# Fitting a minibinder to a DUF4303 domain-containing protein

A surface that mixes oily and charged side chains poses a double problem: a binder must cover the hydrocarbon without cutting charges off from water or a partner. This site, on a DUF4303 domain-containing protein from the FCB group of bacteria, has leucines, isoleucines and aromatic rings among glutamates and lysines.

Target sequence: MKYTEEIYSTLSHGGFISSNSLSPAVRRYYDAIEEELTDYYEYYKGIGFYLESGNGYYFFARKESKADIDRKLEAAARWIDYLCFLKTYNSAFGPGFVFSKSDIVTQIRTEIELKEQAKELFSDKKGFEEIVDKLINELKTMGFIEYEDEDEGTWKVLTAFHYIEELVDCINITEEGQYEIPE

Starting binder, 69 residues with two helices: RKKERKEALEYLYDLIEEKEDVTAELEEEIEEADEDNKDDKIRELFEVKKEYRKMIAAALKTYIKLAKQ

Co-folded model of the target and the binder:
């Protein structure tokens, strides 16, 4: 097994290994796990880390606990709002999509619905550039985007974005198409 | 409304417990599987966990909606 320490360092603090990363090292980590999945799964399980995958990405799952529900509620509410904003900005926002801060800010200034959503993303009163900076930082911190070209200020959406996109799509489908909630 | 919030929270907890039970059974199957079959079993576990993440997210949203009323 190669890269066990590097993979651990990437995943142990809530990160992802995305197959479409521009980092050659990250792509090698992804390929190594794909090629020897059983070995990596059993190794990390042996030290208390539960490797999971989604469509084109790997991560360490956290154990679900009742004690964490309030923190999970706050996080879920934020990401629903973030993804709603991003999909309003561009319905194609998803893995492989390339975008820039300046384009988002320009559309905020010209599109009324997007502008109103932007004002509600964060509790403190910020200008639109600061709002977009904070949103980009949230996406980057979670491992959902990386620089495509730092000098041009362009970002690339990583396959790990499927993780939160699928959850939000499920939530939206349930709310829009559901007529009965279990008692 | 307080009753509905409690029921939604209990459903969320039940779903988490169900996930733990189902995935524990799959993990036993992985330990008992032939080496040639472990990879496929682990991928099956990942698909089951993915479906539970989606169901838990939906249940969480229902609880959040009721908690804000």
């Amino acid at each position: 097994m190669k890269y066990t320490e590097e993979i651990y360092s990437t995943l142990s603090h809530g990160g992802f290994i995305s197959s479409n990363s521009l980092s050659p090292a990250v792509r090698r980590y992804y390929d190594a796990i794909e090629e020897e999945l059983t070995d990596y799964y059993e190794y990390y399980k042996g030290i208390g880390f539960y490797l999971e995958s989604g469509n084109g990405y790997y991560f360490f799952a956290r154990k679900e606990s009742k004690a964490d529900i309030d923190r999970k509620l706050e996080a879920a509410a934020r990401w629903i709002d973030y993804l709603c904003f991003l999909k309003t900005y561009n319905s194609a926002f998803g893995p492989g999509f390339v975008f820039s801060k300046s384009d988002i800010v320009t559309q905020i200034r010209t599109e009324i619905e997007l502008k109103e959503q932007a004002k509600e993303l964060f509790s403190d009163k910020k200008g639109f550039e600061e709002i977009v900076d904070k949103l980009i930082n949230e996406l980057k911190t979670m491992g959902f985007i990386e620089y495509e070209d730092e000098d041009e200020g362009t970002w690339k959406v990583l396959t790990a974005f499927h993780y939160i996109e699928e959850l939000v799509d499920c939530i939206n489908i349930t709310e829009e198409g559901q007529y009965e909630i279990p008692e | 409304r307080k009753k509905e919030r409690k029921e939604a929270l209990e459903y969320l907890y039940d779903l988490i417990e169900e996930k733990e039970d189902v995935t524990a059974e799959l993990e036993e199957e992985i330990e008992e599987a032939d080496e040639d079959n472990k990879d496929d079993k682990i991928r099956e576990l990942f698909e089951v966990k993915k479906e539970y993440r989606k169901m838990i997210a939906a249940a969480l949203k229902t609880y959040i909606k009721l908690a804000k009323q």

All structures and binding effects here are computed, and would need confirming by experiment. Each candidate is made from and compared with the reference, the best design so far. Edits always refer to the binder.

## 1. I16Q+Y63F

With I16Q+Y63F, computed binding holds level. In helix 1, I16 only grazes the target, whereas glutamine hydrogen-bonds to target E64, although binder K19 loses its salt bridge there. In helix 2, F63 rests on target L73 as tyrosine did, so the hydroxyl seems dispensable. The starting design remains the reference.

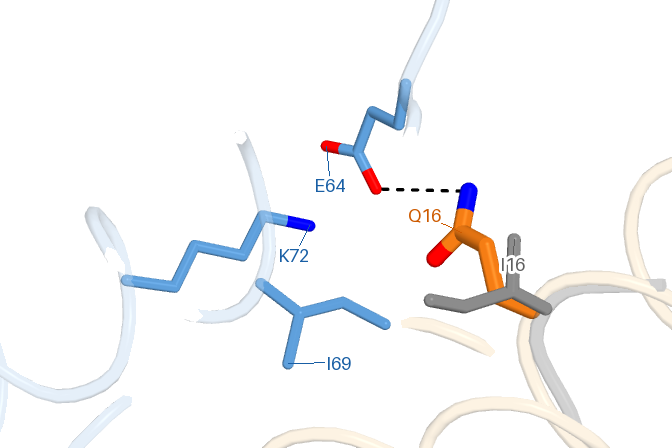
I16Q near target E64, I69 and K72, with the old side chain gray, the new one orange and target residues blue. In every panel, a dashed line is a polar contact in that particular model; the discussion ignores those that don't recur across predictions.

## 2. I42W+R53Y

I42W+R53Y comes out far behind in the prediction and is dropped. In the reference, these helix 2 residues do different jobs: I42 nestles against target L37, T38 and Y41, while R53 pairs with target E52 and lies against F59. The candidate has no reliable placement, so crowding by tryptophan and loss of arginine's charge are only possible explanations.

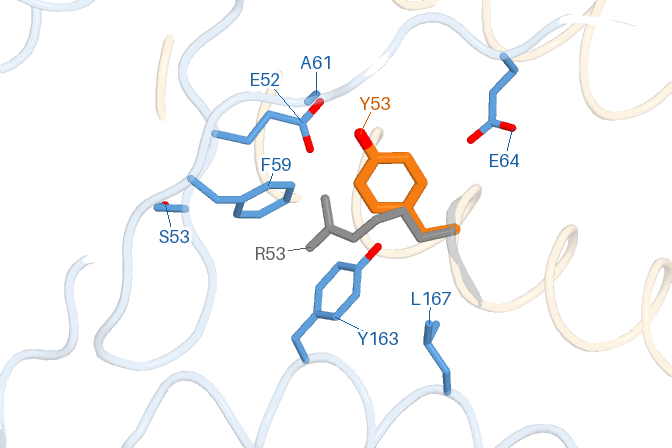
R53Y laid onto the earlier design's pose, near target E52, S53 and F59.

## 3. E7V

E7V leaves computed binding about where it was. Neither side chain at this helix 1 position keeps steady contact with the target, which probably explains the indifference. E7 stays.

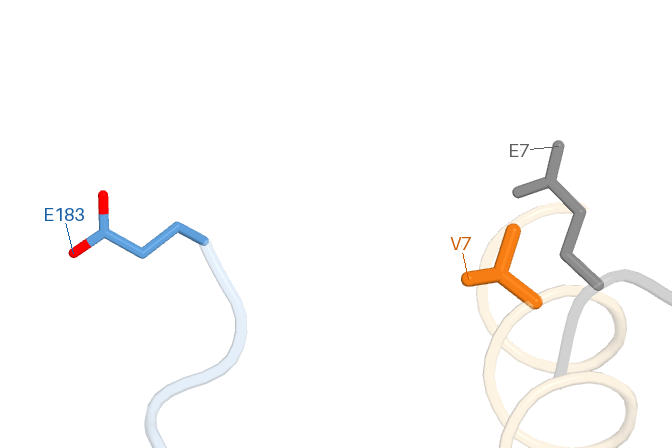
E7V with target E183.

## 4. E20A+F46W

E20A+F46W is about as likely to bind as the reference, by the model. Alanine removes a marginal contact from helix 1. In helix 2, F46 touches target L37, Y41 and strand residues L51 to S53. Tryptophan trades Y41 for Y58 and hydrogen-bonds to the L51 backbone. The larger ring fits without evident benefit, and neither edit is kept.

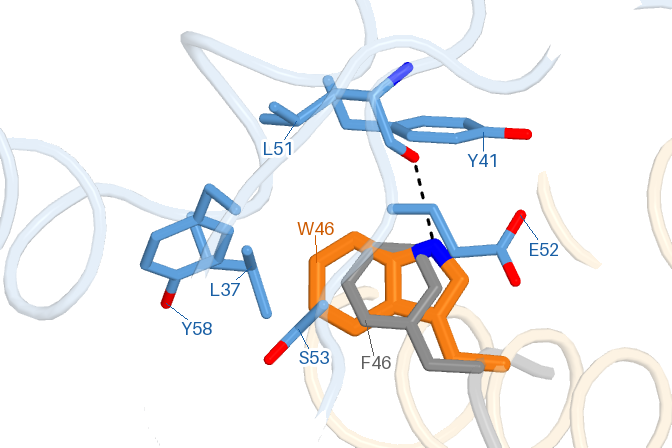
F46W among target L37, Y41, L51 and Y58.

## 5. Y13F+K50R+R53N

Computed binding goes down with Y13F+K50R+R53N. F13 preserves helix 1's contact with target K66 and I69, and R50 preserves helix 2's salt bridge to target E166. Short, neutral N53, however, only brushes target E52 and no longer reaches F59. That makes it the likeliest cause, though this candidate cannot isolate it. The reference stands.

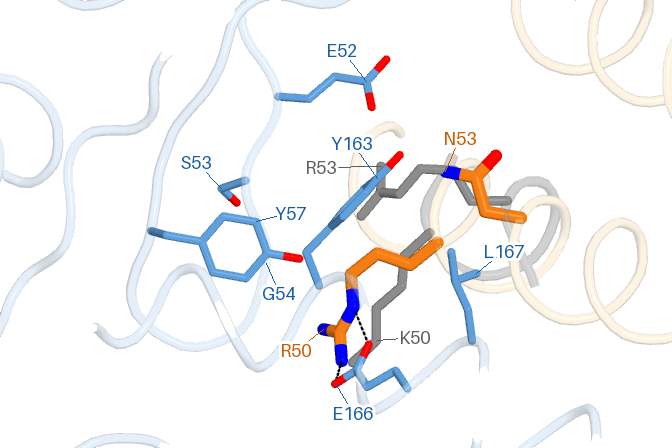
R53N and K50R near target E52, Y163 and E166.

## 6. F46R+K50R

F46R+K50R is predicted to destabilize the complex severely, and is discarded. No trustworthy binding arrangement emerges. Since R50 could still pair with target E166 in candidate 5, suspicion falls on R46, which would bring a charge to the hydrophobic patch at target L37 and Y41.

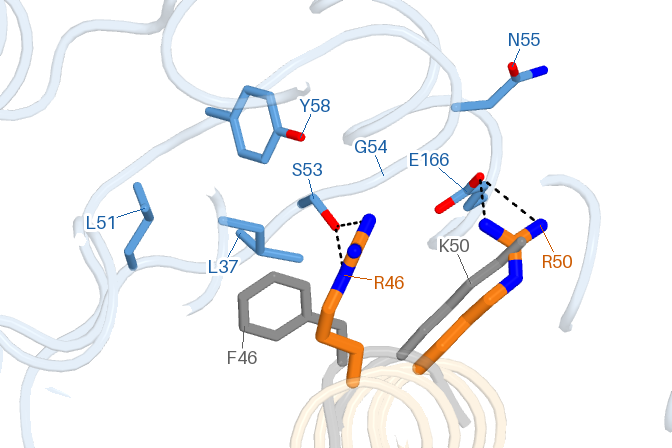
F46R and K50R near target L37, L51 and E166.

## 7. K38P+I42F+R53N

K38P+I42F+R53N is far less likely to bind, by the model. Its position on the target is uncertain, and any of the edits could contribute. Proline removes K38's salt bridge to target E42 and may distort helix 2, phenylalanine may crowd the space that I42 fills, and asparagine lacks the charge to pair with target E52. None is retained.

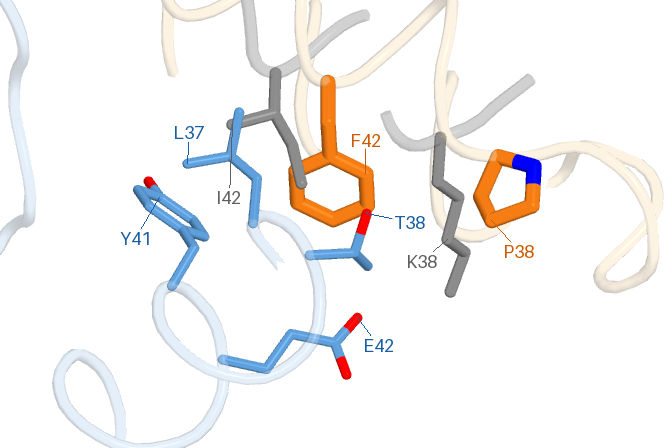
I42F and K38P beside target L37, T38, Y41 and E42.

## 8. E31D+K65L

E31D+K65L comes out ahead in the prediction and becomes the reference. The shorter D31 in helix 1 keeps the salt bridge to target K45, while position 65 in helix 2 has no steady contact before or after. Elsewhere, R53 gains a hydrogen bond to the target S53 backbone and I64 reaches target A76. Both shifts also occur in candidate 1 without benefit, so the contacts leave this gain unexplained.

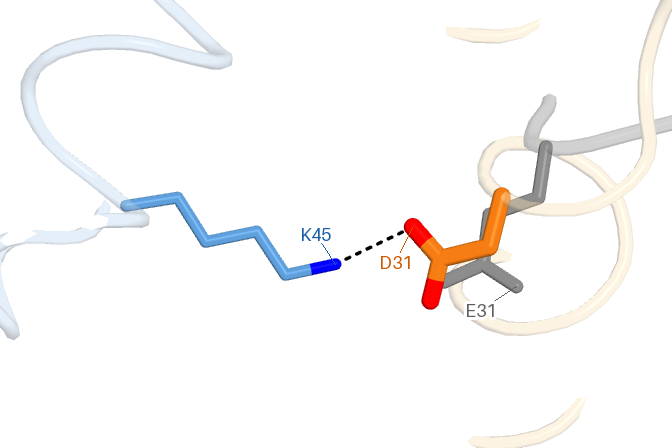
E31D beside target K45.

## 9. T62H

T62H makes no clear difference to computed binding. Neither residue at this helix 2 position engages the target steadily. Binder K68 gains a salt bridge to target D81 while binder K61 slips off I171, changes that may offset each other. T62 stays.

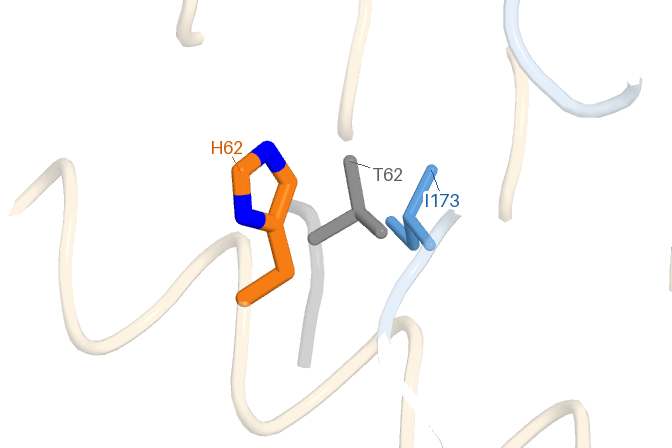
T62H near target I173.

## 10. D39T

In the prediction, D39T draws level with the reference. Position 39, early in helix 2, hydrogen-bonds to target T38 through its backbone, which threonine can do too. Threonine adds further hydrogen bonding to T38, but water may compete for such bonds. The edit is not kept.

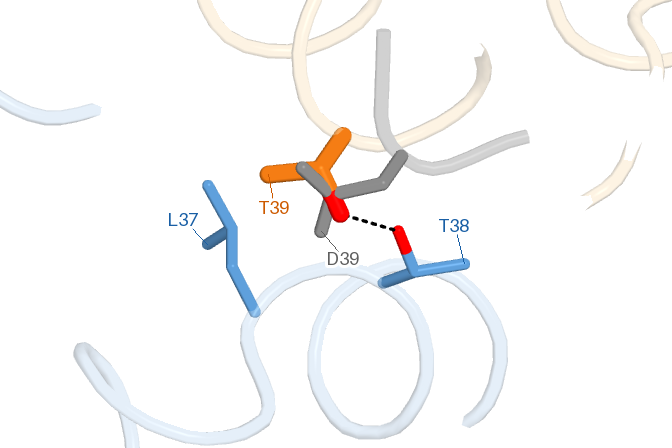
D39T beside target L37 and T38.

## 11. K38R

K38R is predicted to leave the complex about as stable as before. Like lysine, arginine lies along target T38 and pairs with E42, so either long, positive side chain appears to serve. The reference keeps K38.

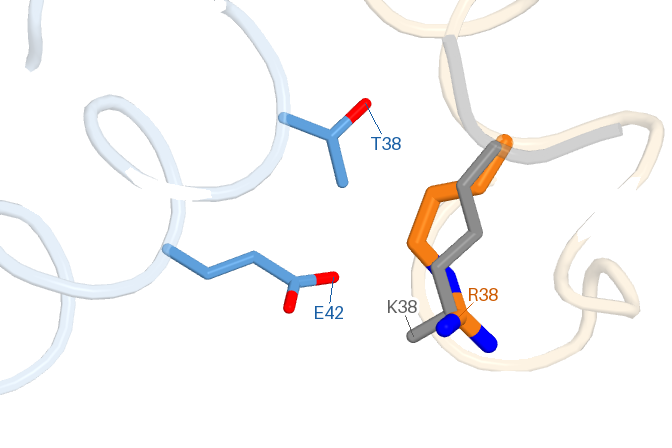
K38R with target T38 and E42.

## 12. K50E

Computed binding goes up with K50E, which is carried forward. K50 initially paired with target E166 but has no steady contact in the current reference. Glutamate sits near E166, where like charges should repel, so local chemistry does not explain the result. The benefit may be indirect: binder E17 gains a salt bridge to target K66, and binder L60 regains contact with A76.

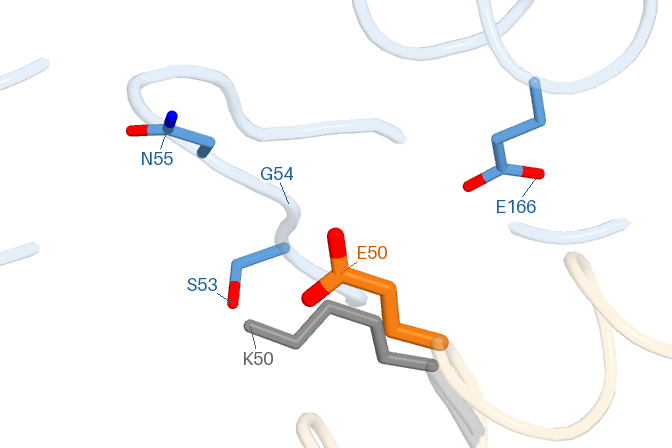
K50E near target S53, N55 and E166.

## 13. R53N

R53N alone is predicted to destabilize the complex greatly. Arginine pairs with target E52, hydrogen-bonds to the S53 backbone and lies against F59, while asparagine makes only glancing contacts. New salt bridges elsewhere do not compensate. This isolates an edit shared by candidates 5 and 7, and suggests that the position needs arginine's reach and charge. R53 stays.

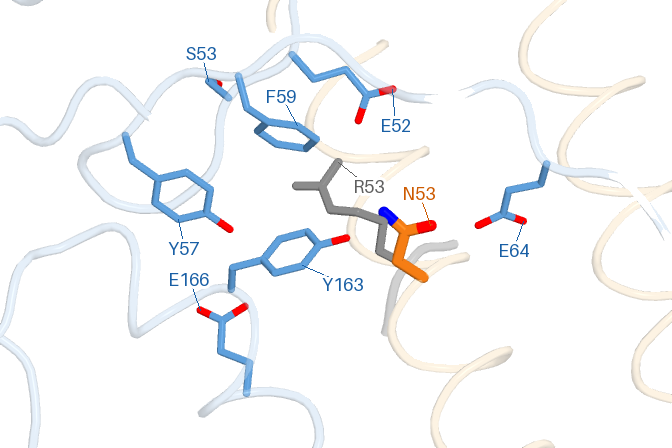
R53N near target E52, S53 and F59.

## 14. K38R

On the reference that now carries E50, K38R again leaves computed binding essentially unchanged. Arginine keeps the salt bridge to target E42 but lifts away from T38, suggesting that the charge pair matters more than the exact packing. K38 is retained.

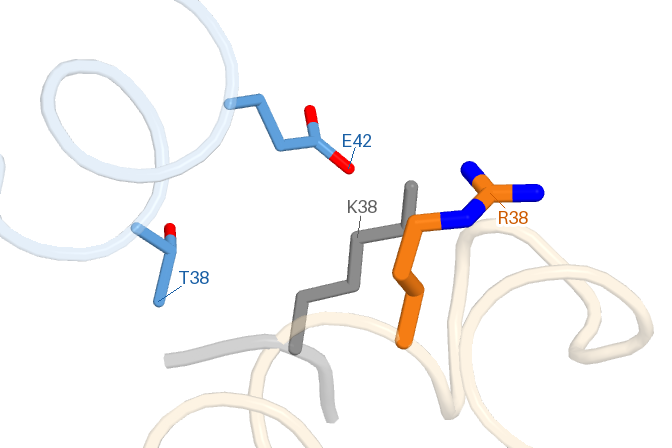
K38R beside target T38 and E42.

## 15. L45F+F46Y+L60I

L45F+F46Y+L60I falls far behind in the prediction and is set aside. All these edits lie in helix 2. F45 still touches target Y41, while Y46 leaves that ring and hydrogen-bonds to the target L51 backbone. Tryptophan did likewise without penalty in candidate 4, so that shift is a poor explanation. I60 keeps target L73 but loses A76. Extra bulk at 45 or branching near the backbone at 60 may spoil the fit, but the cause is unresolved.

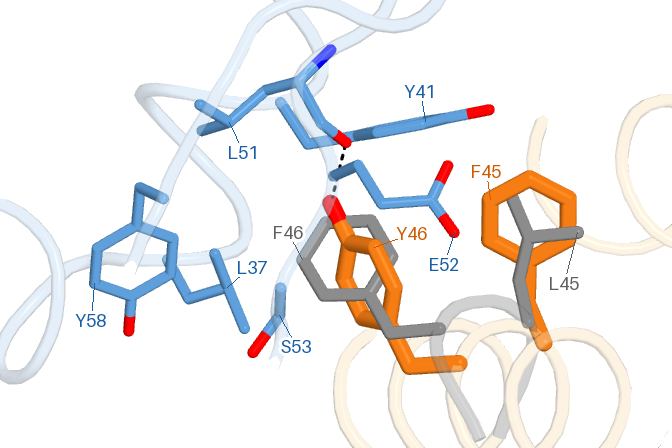
F46Y and L45F near target L37, Y41 and L51.

## 16. F46L+L60M+K61V

F46L+L60M+K61V is more likely to bind, by the model, and becomes the reference. L46 gives up the target's strand but holds L37 and Y41, and flexible M60 keeps target L73 and A76. Where K61 leaned on target I80 and I171, valine settles against L167, C170 and I171. Replacing a charge with hydrocarbon plausibly suits this oily patch, although the credit cannot be divided among the edits.

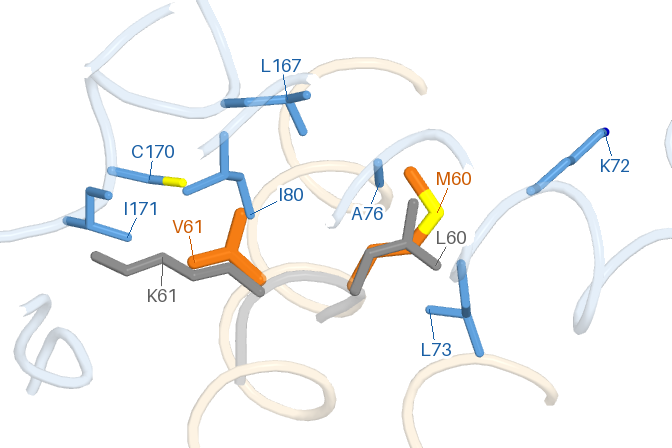
K61V and L60M near target L73, A76, L167, C170 and I171.

## 17. D39T+V61T

With D39T+V61T, computed binding barely moves. T39 hydrogen-bonds to target T38 as aspartate does. T61, similar to valine in shape, keeps target C170 and I171, touches I80 and hydrogen-bonds to the L167 backbone. That bond may offset the cost of placing a hydroxyl among oily residues. Neither edit is adopted.

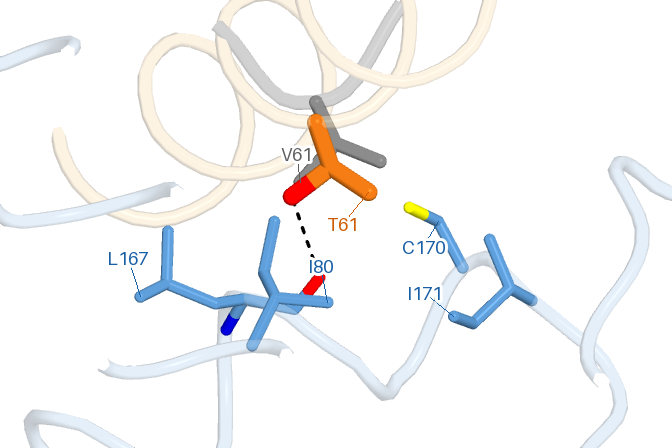
V61T among target I80, L167, C170 and I171.

## What the target wants

The best design is candidate 16, carrying E31D+F46L+K50E+L60M+K61V+K65L. It comes out far ahead of the start in the prediction, with a confidently modelled interface.

Final sequence: RKKERKEALEYLYDLIEEKEDVTAELEEEIDEADEDNKDDKIRELLEVKEEYRKMIAAAMVTYILLAKQ

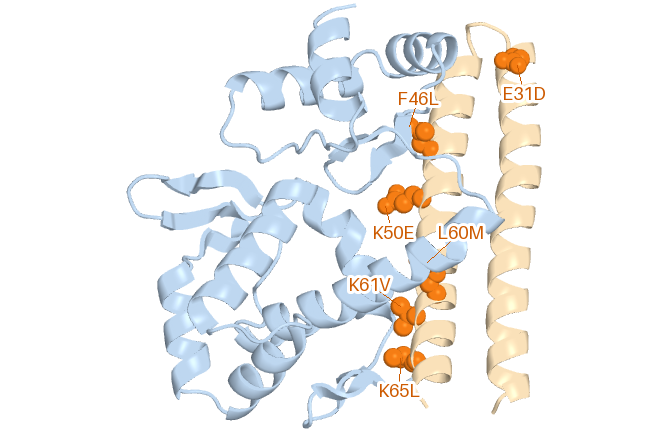
The whole final complex, with the target pale blue, the binder pale orange and side chains that differ from the start as orange spheres.

The predictions favor a second helix that joins two hydrophobic patches. At one end, binder I42, L45 and L46 cover the patch around target L37 and Y41, with aromatic rings also tolerated at 46. At the other, binder M60, Y63 and I64 meet the target helix bearing L73 and A76. Nearby, a compact, neutral residue at 61 fits against target C170 and I171, and binder L65 now reaches target Y179 and I181.

Between the patches, the best-supported preference is arginine at 53, facing target E52, S53 and F59. The favored design also has an acid at binder 31 for target K45, a positive side chain at 38 for target E42 and, for unclear reasons, glutamate at 50.

Above all, the predictions argue against asparagine at 53. Charge at 46, large rings at 42 or 45, proline at 38 and isoleucine at 60 also warrant caution, though each appears only alongside other edits. An extra hydrogen bond, by itself, is no assurance of better computed binding.